Mutating a minibinder against a pentapeptide repeat protein

The target was a pentapeptide repeat-containing protein from Nostoc sphaeroides.

Target sequence: MRPHTAFRLCLYSSQKLQGANLVGALLFEVDLSEADLTGVDLTEAHLEKASLQGATLKGASFDSAELLQTNLSGADLTRADLSFTRLKEAIIFDTKFQDACYNRLTKFSQGFDPVSAGMRWIDID

Starting binder, 81 residues: QSPPEQMQEIAEEFTRILPGSKKEVDRLMKQAAAAKSKEEKISILKQALRSMADQVLKHDDYAALIKAHRFSLVLRAYKAQ

Structure prediction before any mutation:
Amino acid sequence: MRPHTAFRLCLYSSQKLQGANLVGALLFEVDLSEADLTGVDLTEAHLEKASLQGATLKGASFDSAELLQTNLSGADLTRADLSFTRLKEAIIFDTKFQDACYNRLTKFSQGFDPVSAGMRWIDID
Amino acid sequence: QSPPEQMQEIAEEFTRILPGSKKEVDRLMKQAAAAKSKEEKISILKQALRSMADQVLKHDDYAALIKAHRFSLVLRAYKAQ
Repeated sequence: MRPHTAFRLCLYSSQKLQGANLVGALLFEVDLSEADLTGVDLTEAHLEKASLQGATLKGASFDSAELLQTNLSGADLTRADLSFTRLKEAIIFDTKFQDACYNRLTKFSQGFDPVSAGMRWIDID
Repeated sequence: QSPPEQMQEIAEEFTRILPGSKKEVDRLMKQAAAAKSKEEKISILKQALRSMADQVLKHDDYAALIKAHRFSLVLRAYKAQ
């Protein structure tokens, strides 16, 4: 049995998904703009080209998630876990990263400086 | 299955995904298996994880990243024992 939920996606903007278990979820190009995703578990989720514009993601886990070209503009990732997260070409204008953690395998958009963004380095060991 | 055995299996999976990593990773895992103390074994296993991480960065390979992540989790648990 696959670990991710095989569900019919009725995901929409401004949706309330606090604490949801979305481990391994296939969320390509979904619109979760302005959603409440506080504390959500997106470990190993696929969010390529999804919109999380303005979403609340405080304390969310993106551990090993794929966020290639994901729109995170205006999102609040305060205290999120971005360890092993692939944010290549993600749109991060006005995104809050305060106290979010990252490690050497977190891949950011070109030109992004996690230290200036207030992120916390953690070791992979 | 013990944490060192789990890490050995993960390393073997990793080297199948990125064959160019096999020589260095296999060498370090053999050194870890021969280590005389837990502290020495942990030190060598950290070097193996670093070698795997270098390969993940070089190849930008998601499957390899997942294995390096799994290896790091088992190593953390082993250190806490």

All structures and binding outcomes described here are computational predictions, and none has been measured.

1. The first round made Y62V in the starting design, and predicted binding weakened sharply. The binder's Y62, on helix 4, had packed against target H46 and R86 and formed a hydrogen bond to the backbone of target S64. With valine there, the model could no longer place the binder reliably. Valine is short and has no hydroxyl, so it probably could neither reach across the same surface nor replace the hydrogen bond. The starting design remained the running best.

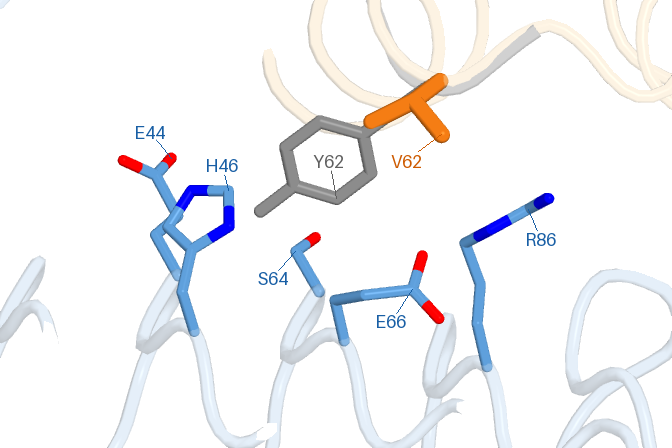
Y62V with target E44, H46, S64, E66 and R86; in the close-ups, the old side chain is gray, the new one orange and the target's residues blue. Here and below, any dashes link polar atoms that lie close in one sampled model; the text counts only contacts that most of the models share.

2. When A53V was modeled, the complex with the target was destabilized. The binder's A53, on helix 3, had rested against target R104 and L105. Valine kept both contacts and also reached target I124, so the extra hydrophobic contact brought no benefit. A plausible reading is that alanine already filled the available space, and a branched side chain sat less comfortably there. The mutation was dropped.

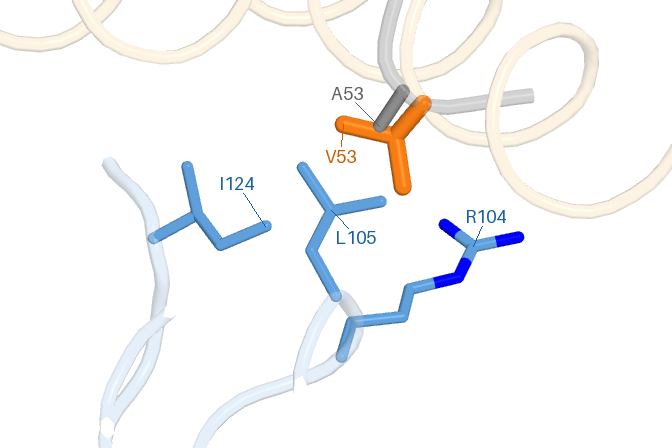
A53V with target R104, L105 and I124.

3. Judged against the running best, L65F diminished predicted binding. On helix 4, leucine had packed against target F84, and phenylalanine extended that packing to R86 and L105. Binder S72 also picked up target F84, and binder K79 formed a salt bridge with target D125. However, binder D60 lost its packing and salt bridge with target K107, and binder Y62 lost its hydrogen bond to the target's S64 backbone. The larger ring seems to have made room for itself at its neighbors' expense, and leucine stayed.

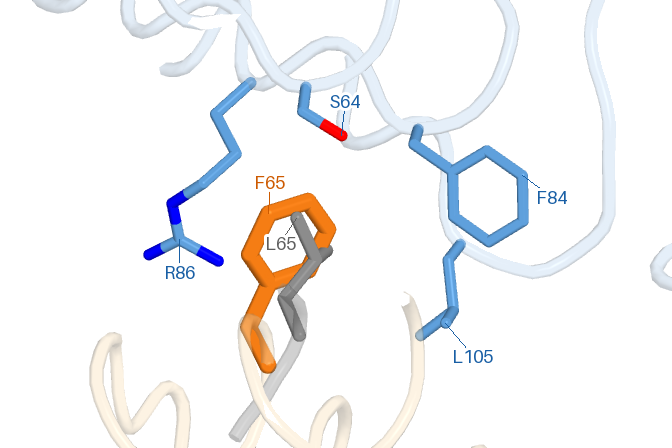
L65F with target S64, F84, R86 and L105.

4. The binder was altered by L57F, D60N, A68I and R70H together. Its predicted grip loosened greatly, and no dependable binding mode emerged. L57, on helix 3, had packed against target L105, which A68 on helix 4 only grazed. D60, in the loop between those helices, had formed salt bridges with target R86 and K107, while R70 on helix 4 had paired with target E44. The set thus removed a negative and a positive charge from ion pairs and added bulk on two sides of L105. Either could have hurt, but the round could not separate them. All four were discarded.

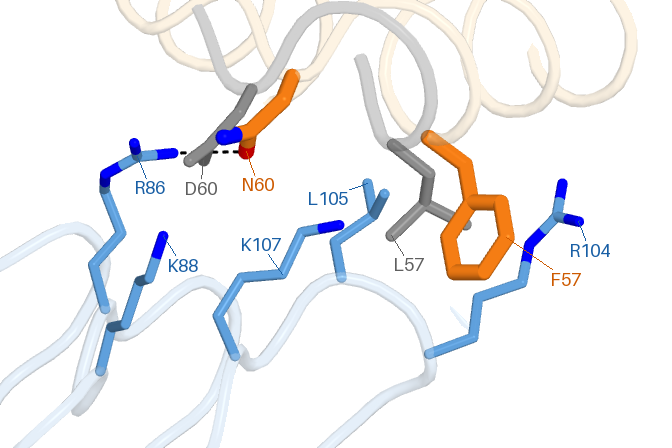
D60N and L57F with target R86, K88, R104, L105 and K107.

5. The R16E variant's engagement with the target likely remained about steady. Position 16 lay on the binder's helix 1, and neither arginine nor glutamate made a persistent contact with the target. That distance from the interface probably explains why even a charge reversal mattered so little. With nothing gained, the running best kept R16.

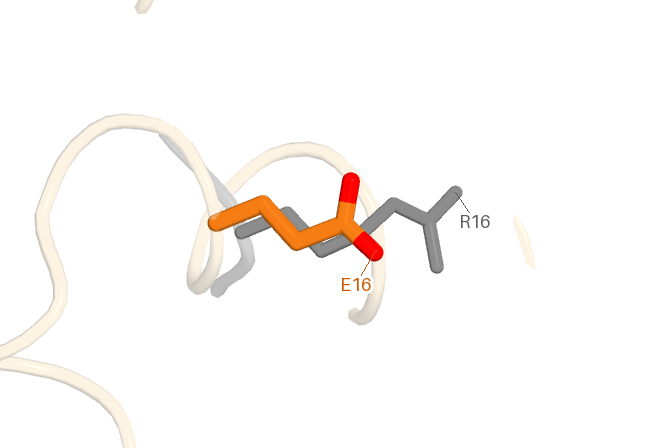
R16E, with no target residue close enough to be drawn.

6. With L57P, the binder appeared in the prediction to bind far less tightly. Leucine had supplied a hydrophobic contact from helix 3 to target L105, and the proline variant had no convincing placement on the target. Proline lacks both leucine's reach and the backbone amide hydrogen that a helix normally uses. The cost could therefore have come from lost packing, from a distorted helix next to the loop carrying binder D60, or from both. L57 was retained.

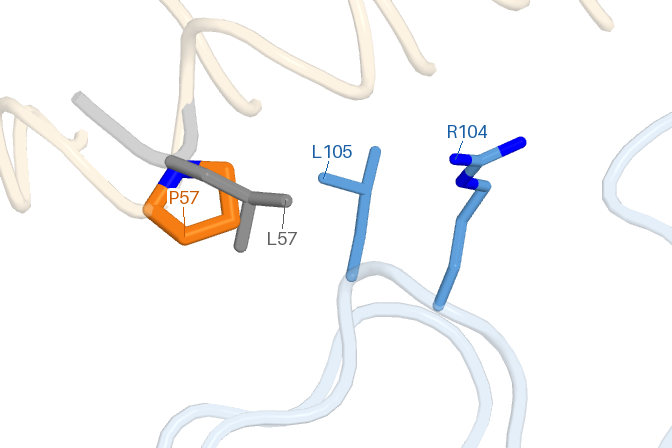
L57P with target R104 and L105.

7. The next mutation was A53M, and predicted binding fell steeply relative to the running best. Like valine, methionine kept alanine's contacts with target R104 and L105 and added I124. Binder D60 gained a backbone hydrogen bond to target R86. Farther along helix 3, though, binder L49 came away from target I124 and D125, and binder K46 came away from D125. The long side chain may have wedged the helix off the target's C-terminal tail. Both enlargements at position 53 had fared poorly, suggesting a tight space, and alanine stayed.

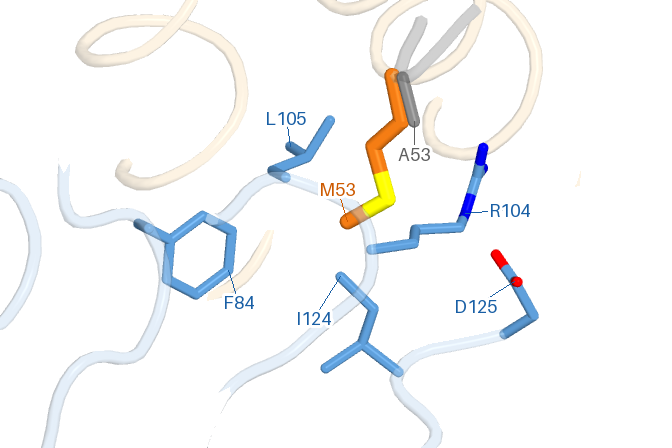
A53M with target F84, R104, L105, I124 and D125.

8. When L49Q was modeled, the complex was strongly destabilized. The binder's L49 had packed from helix 3 against target I124 and D125, and with glutamine the model found no position it could trust. Glutamine is close to leucine in size but ends in a polar amide, which is costly to bury without hydrogen-bonding partners. Target I124 presumably needed a nonpolar neighbor here. The mutation was not kept.

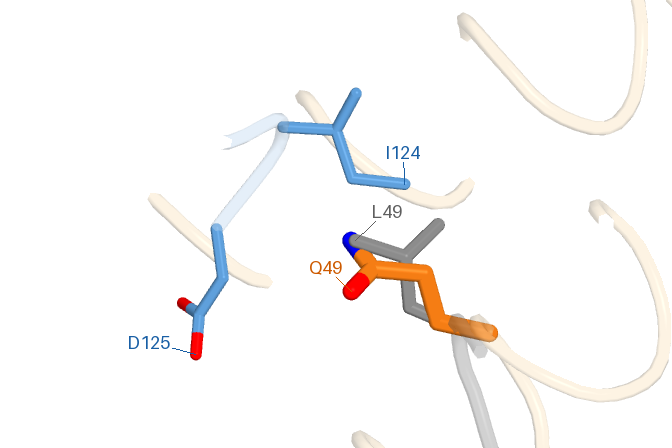
L49Q with target I124 and D125.

9. Judged against the running best, the combination of K46L, L65A, I66M and H69Q greatly diminished predicted binding and left the binder's placement uncertain. Its K46, on helix 3, had lain against target D125. On helix 4, L65 had packed against target F84 and I66 against target E44, while H69 had hydrogen-bonded to target D63 and S64 and packed against D63 and F84. Two side chains covering F84 changed at once, and a positive charge near the acidic tail disappeared. These were plausible costs, although no single mutation could be blamed. None was carried forward.

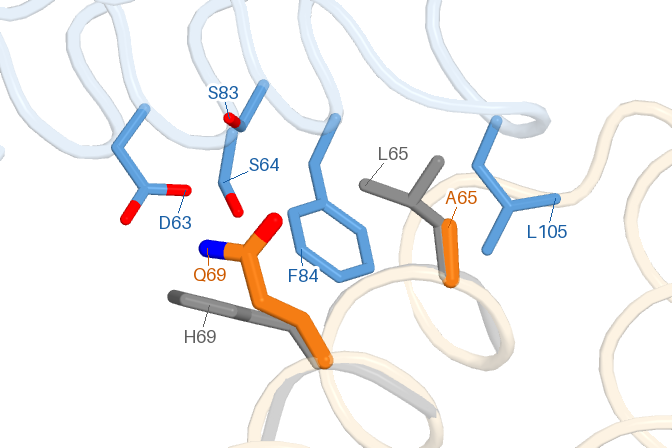
H69Q and L65A, laid onto the earlier design's pose, with target D63, S64, S83, F84 and L105.

10. The binder was altered by R76L, and its predicted hold on the target loosened drastically. R76, on helix 4, had only brushed target D123 and I124, yet the leucine variant could not be docked with any certainty. Such slight contacts did not explain so large a loss. One possibility is that arginine's positive charge complemented the tail's D123 and D125 even without a stable salt bridge. Arginine stayed.

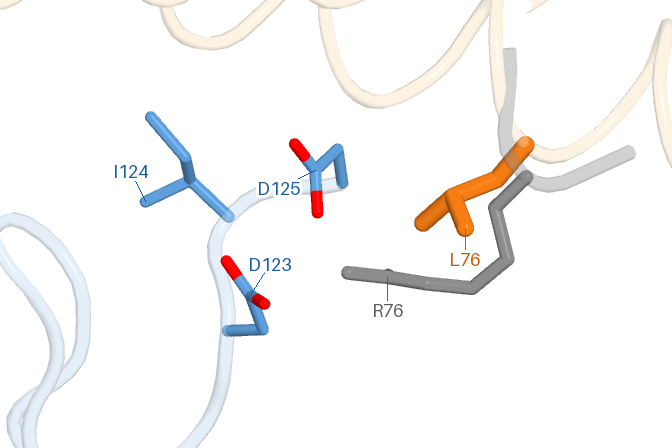
R76L with target D123, I124 and D125.

11. With D61Y, Y62W, L65T and S72M combined, engagement with the target likely faded a great deal, and no reliable complex was obtained. Binder D61, in the loop, had been at the fringe of target R86, and S72 on helix 4 at the fringe of target F84 and I124. Both became much larger. Meanwhile, tryptophan replaced the tyrosine that contacted target H46, R86 and the S64 backbone, and a smaller, polar threonine replaced the leucine against target F84. Crowding and lost packing were both possible, with their shares unresolved. The starting design was still the running best.

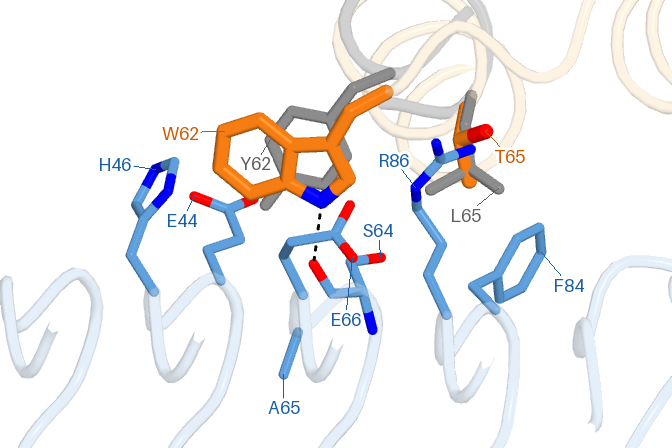
Y62W and L65T with target E44, H46, S64, A65, E66, F84 and R86.

12. With H69K, the binder appeared in the prediction to bind more tightly. Histidine on helix 4 had hydrogen-bonded to target D63 and S64 and packed against D63 and F84. Lysine kept the S64 hydrogen bond and the F84 packing while forming a salt bridge with D63. It probably suited the site because its charged tip could pair with the carboxylate while its aliphatic stem lay against the ring. Elsewhere, binder R50 packed against target R104, D60 gained a backbone hydrogen bond to target R86, and R76 hydrogen-bonded to the target's D123 backbone. Binder D60 lost target K107 and binder I66 lost target E44, evidently affordable losses. The H69K design became the running best.

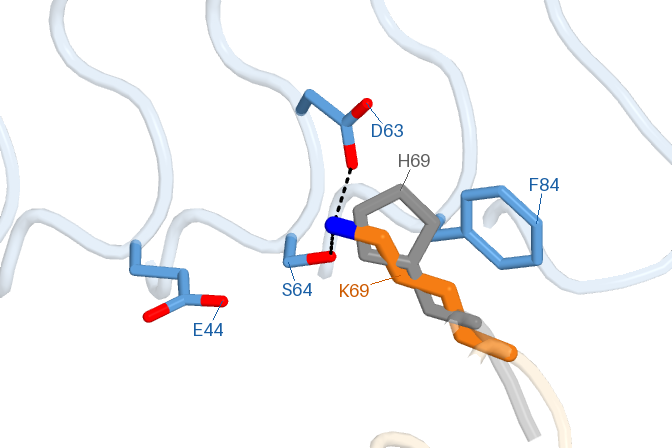
H69K with target E44, D63, S64 and F84.

13. A53S, D54N, D61L and Y62R were then made together, and predicted binding weakened severely, with no well-defined pose. On the binder's helix 3, A53 had packed against target R104 and L105, and D54 had formed a salt bridge with R104 that neutral asparagine could not reproduce. Loop residue D61 had only skimmed target R86, whereas Y62 had packed against it and bonded to the target's S64 backbone. Removing two acids and adding an arginine made this region more positive opposite a basic patch, a likely but unisolated cause. The running best kept H69K alone.

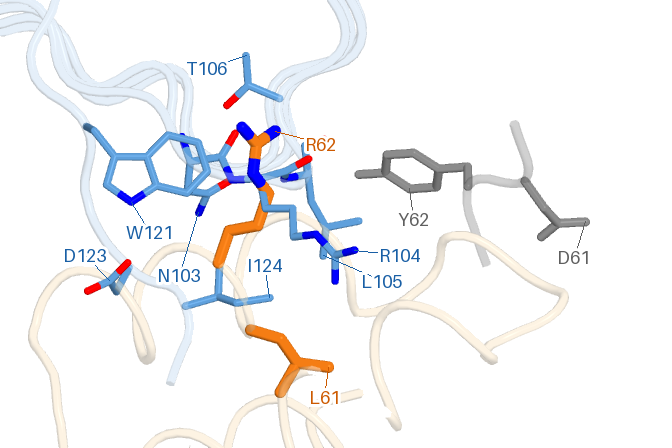
Y62R and D61L, laid onto the earlier design's pose, with target N103, R104, L105, T106, W121, D123 and I124.

14. When S72N was modeled, the complex was greatly destabilized. In the running best, S72 on helix 4 packed against target I124 and hydrogen-bonded to its backbone. Asparagine made only glancing contact with target F84, I124 and D125. Binder K79 also lost its hydrogen bond to the target's D125 backbone, and binder R50 lost its packing on target R104. Renewed contacts from binder Y62 to target H46, and from binder I66 and R70 to target E44, did not compensate. Serine's short hydroxyl probably fitted the tail's backbone in a way the longer amide could not, and it was retained.

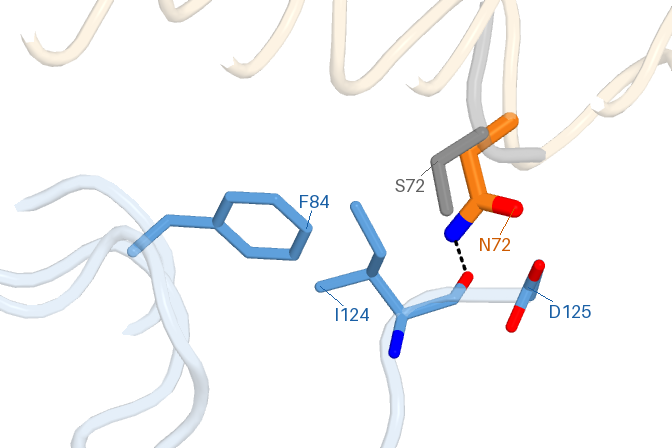
S72N with target F84, I124 and D125.

15. Judged against the running best, A11G, G20S, R50M and S51Y together improved predicted binding. Positions 11, 20 and 51, on helices 1, 2 and 3 respectively, made no lasting target contact before or after. R50, on helix 3, had packed against target R104, made a backbone hydrogen bond with it and formed a salt bridge with target D125. Methionine gave up those polar interactions and packed against R104, I124 and D125. Binder K46 now formed a salt bridge with D125, and binder D60 regained its bridge to target K107. Adding nonpolar packing while removing a positive charge beside R104 was a plausible explanation, but R50M was never tested alone. All four mutations joined H69K in the running best.

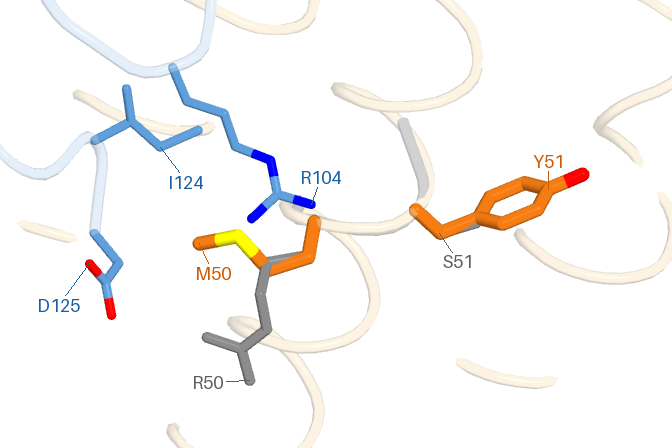
R50M and S51Y with target R104, I124 and D125.

16. The binder was altered by D60E. Its predicted grip was thereby loosened dramatically, and the model no longer settled on a binding position. From the loop, aspartate had formed salt bridges with target R86, K88 and K107, along with a backbone hydrogen bond to R86. Glutamate preserved the charge but added a methylene group. That extra length may have moved the carboxylate out of register or disturbed the loop, suggesting that geometry mattered here as well as charge. D60 stayed.

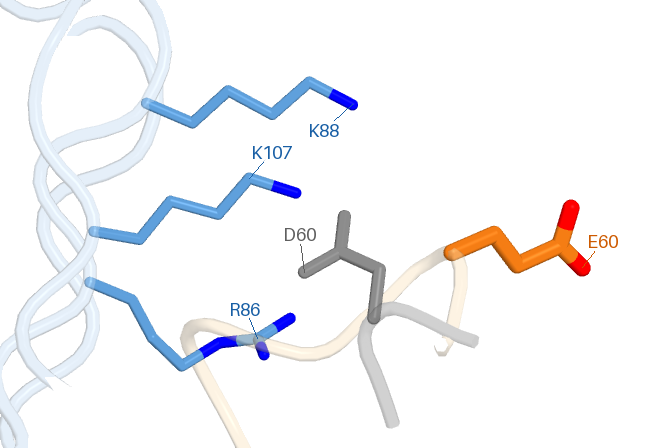
D60E, laid onto the earlier design's pose, with target R86, K88 and K107.

17. With L49I, M50L, A68N and K79L combined, engagement likely faded sharply, and the modeled placement became unreliable. On helix 3, L49 and M50 had both packed against target I124 and D125, with M50 also touching R104. On helix 4, A68 had sat at the edge of target L105, and K79 had lain against target D125. The set changed the branching of two hydrophobic side chains, put an amide near L105 and removed a positive charge beside the tail. Their separate effects could not be told apart, and none was kept.

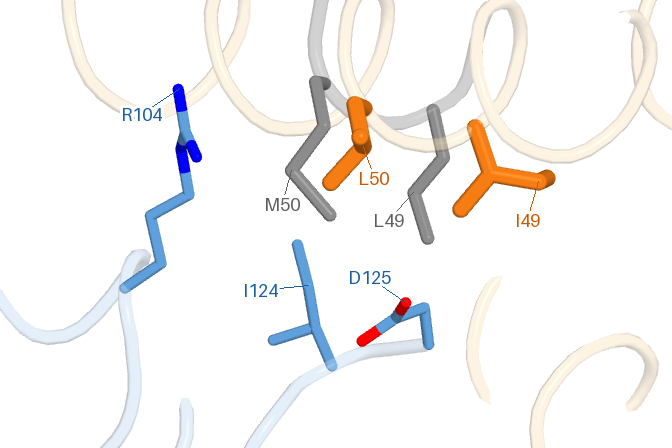
M50L and L49I, laid onto the earlier design's pose, with target R104, I124 and D125.

The best design overall came from round 15 and carried A11G, G20S, R50M, S51Y and H69K. It was predicted to bind far better than the starting design, with a confidently modeled interface.

Final binder: QSPPEQMQEIGEEFTRILPSSKKEVDRLMKQAAAAKSKEEKISILKQALMYMADQVLKHDDYAALIKAKRFSLVLRAYKAQ

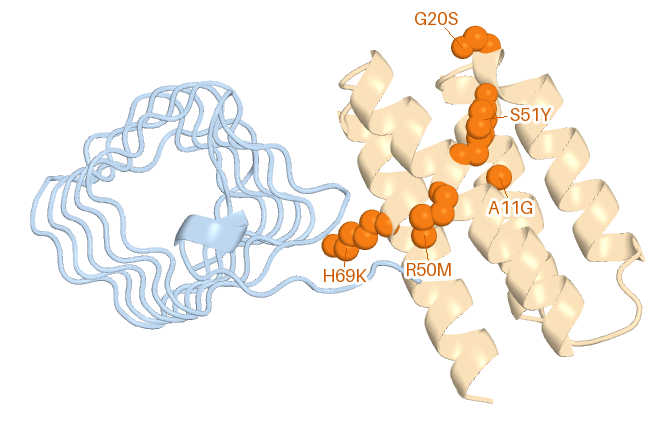
The whole final complex, with the target pale blue, the binder pale orange and the side chains that differ from the start shown as orange spheres.

The predictions favored a binder that covered the target's loop residues F84, L105 and I124 with closely fitted nonpolar side chains. On the binder, these were L49 and M50 against I124, A53, V56 and L57 against L105, and L65 against F84. Around them, the preferred design matched the target's charges, with K69 at D63, D54 at R104, a short aspartate at position 60 facing R86, K88 and K107, and K46, R76 and K79 along the acidic tail. Binder Y62 and the small S72 supplied hydrogen bonds to the target's backbone at S64 and I124. Contact with target E44 appeared dispensable, and the evidence for binder M50 came only from combined mutations.

The predictions argued against extra bulk at binder positions 53 and 65, glutamine at 49, proline at 57, valine at 62, a longer acid at 60, asparagine at 72 and leucine at 76. Adding contacts was not enough in itself: the models favored side chains that fitted their own sites while leaving helices 3 and 4 seated against the target's tail.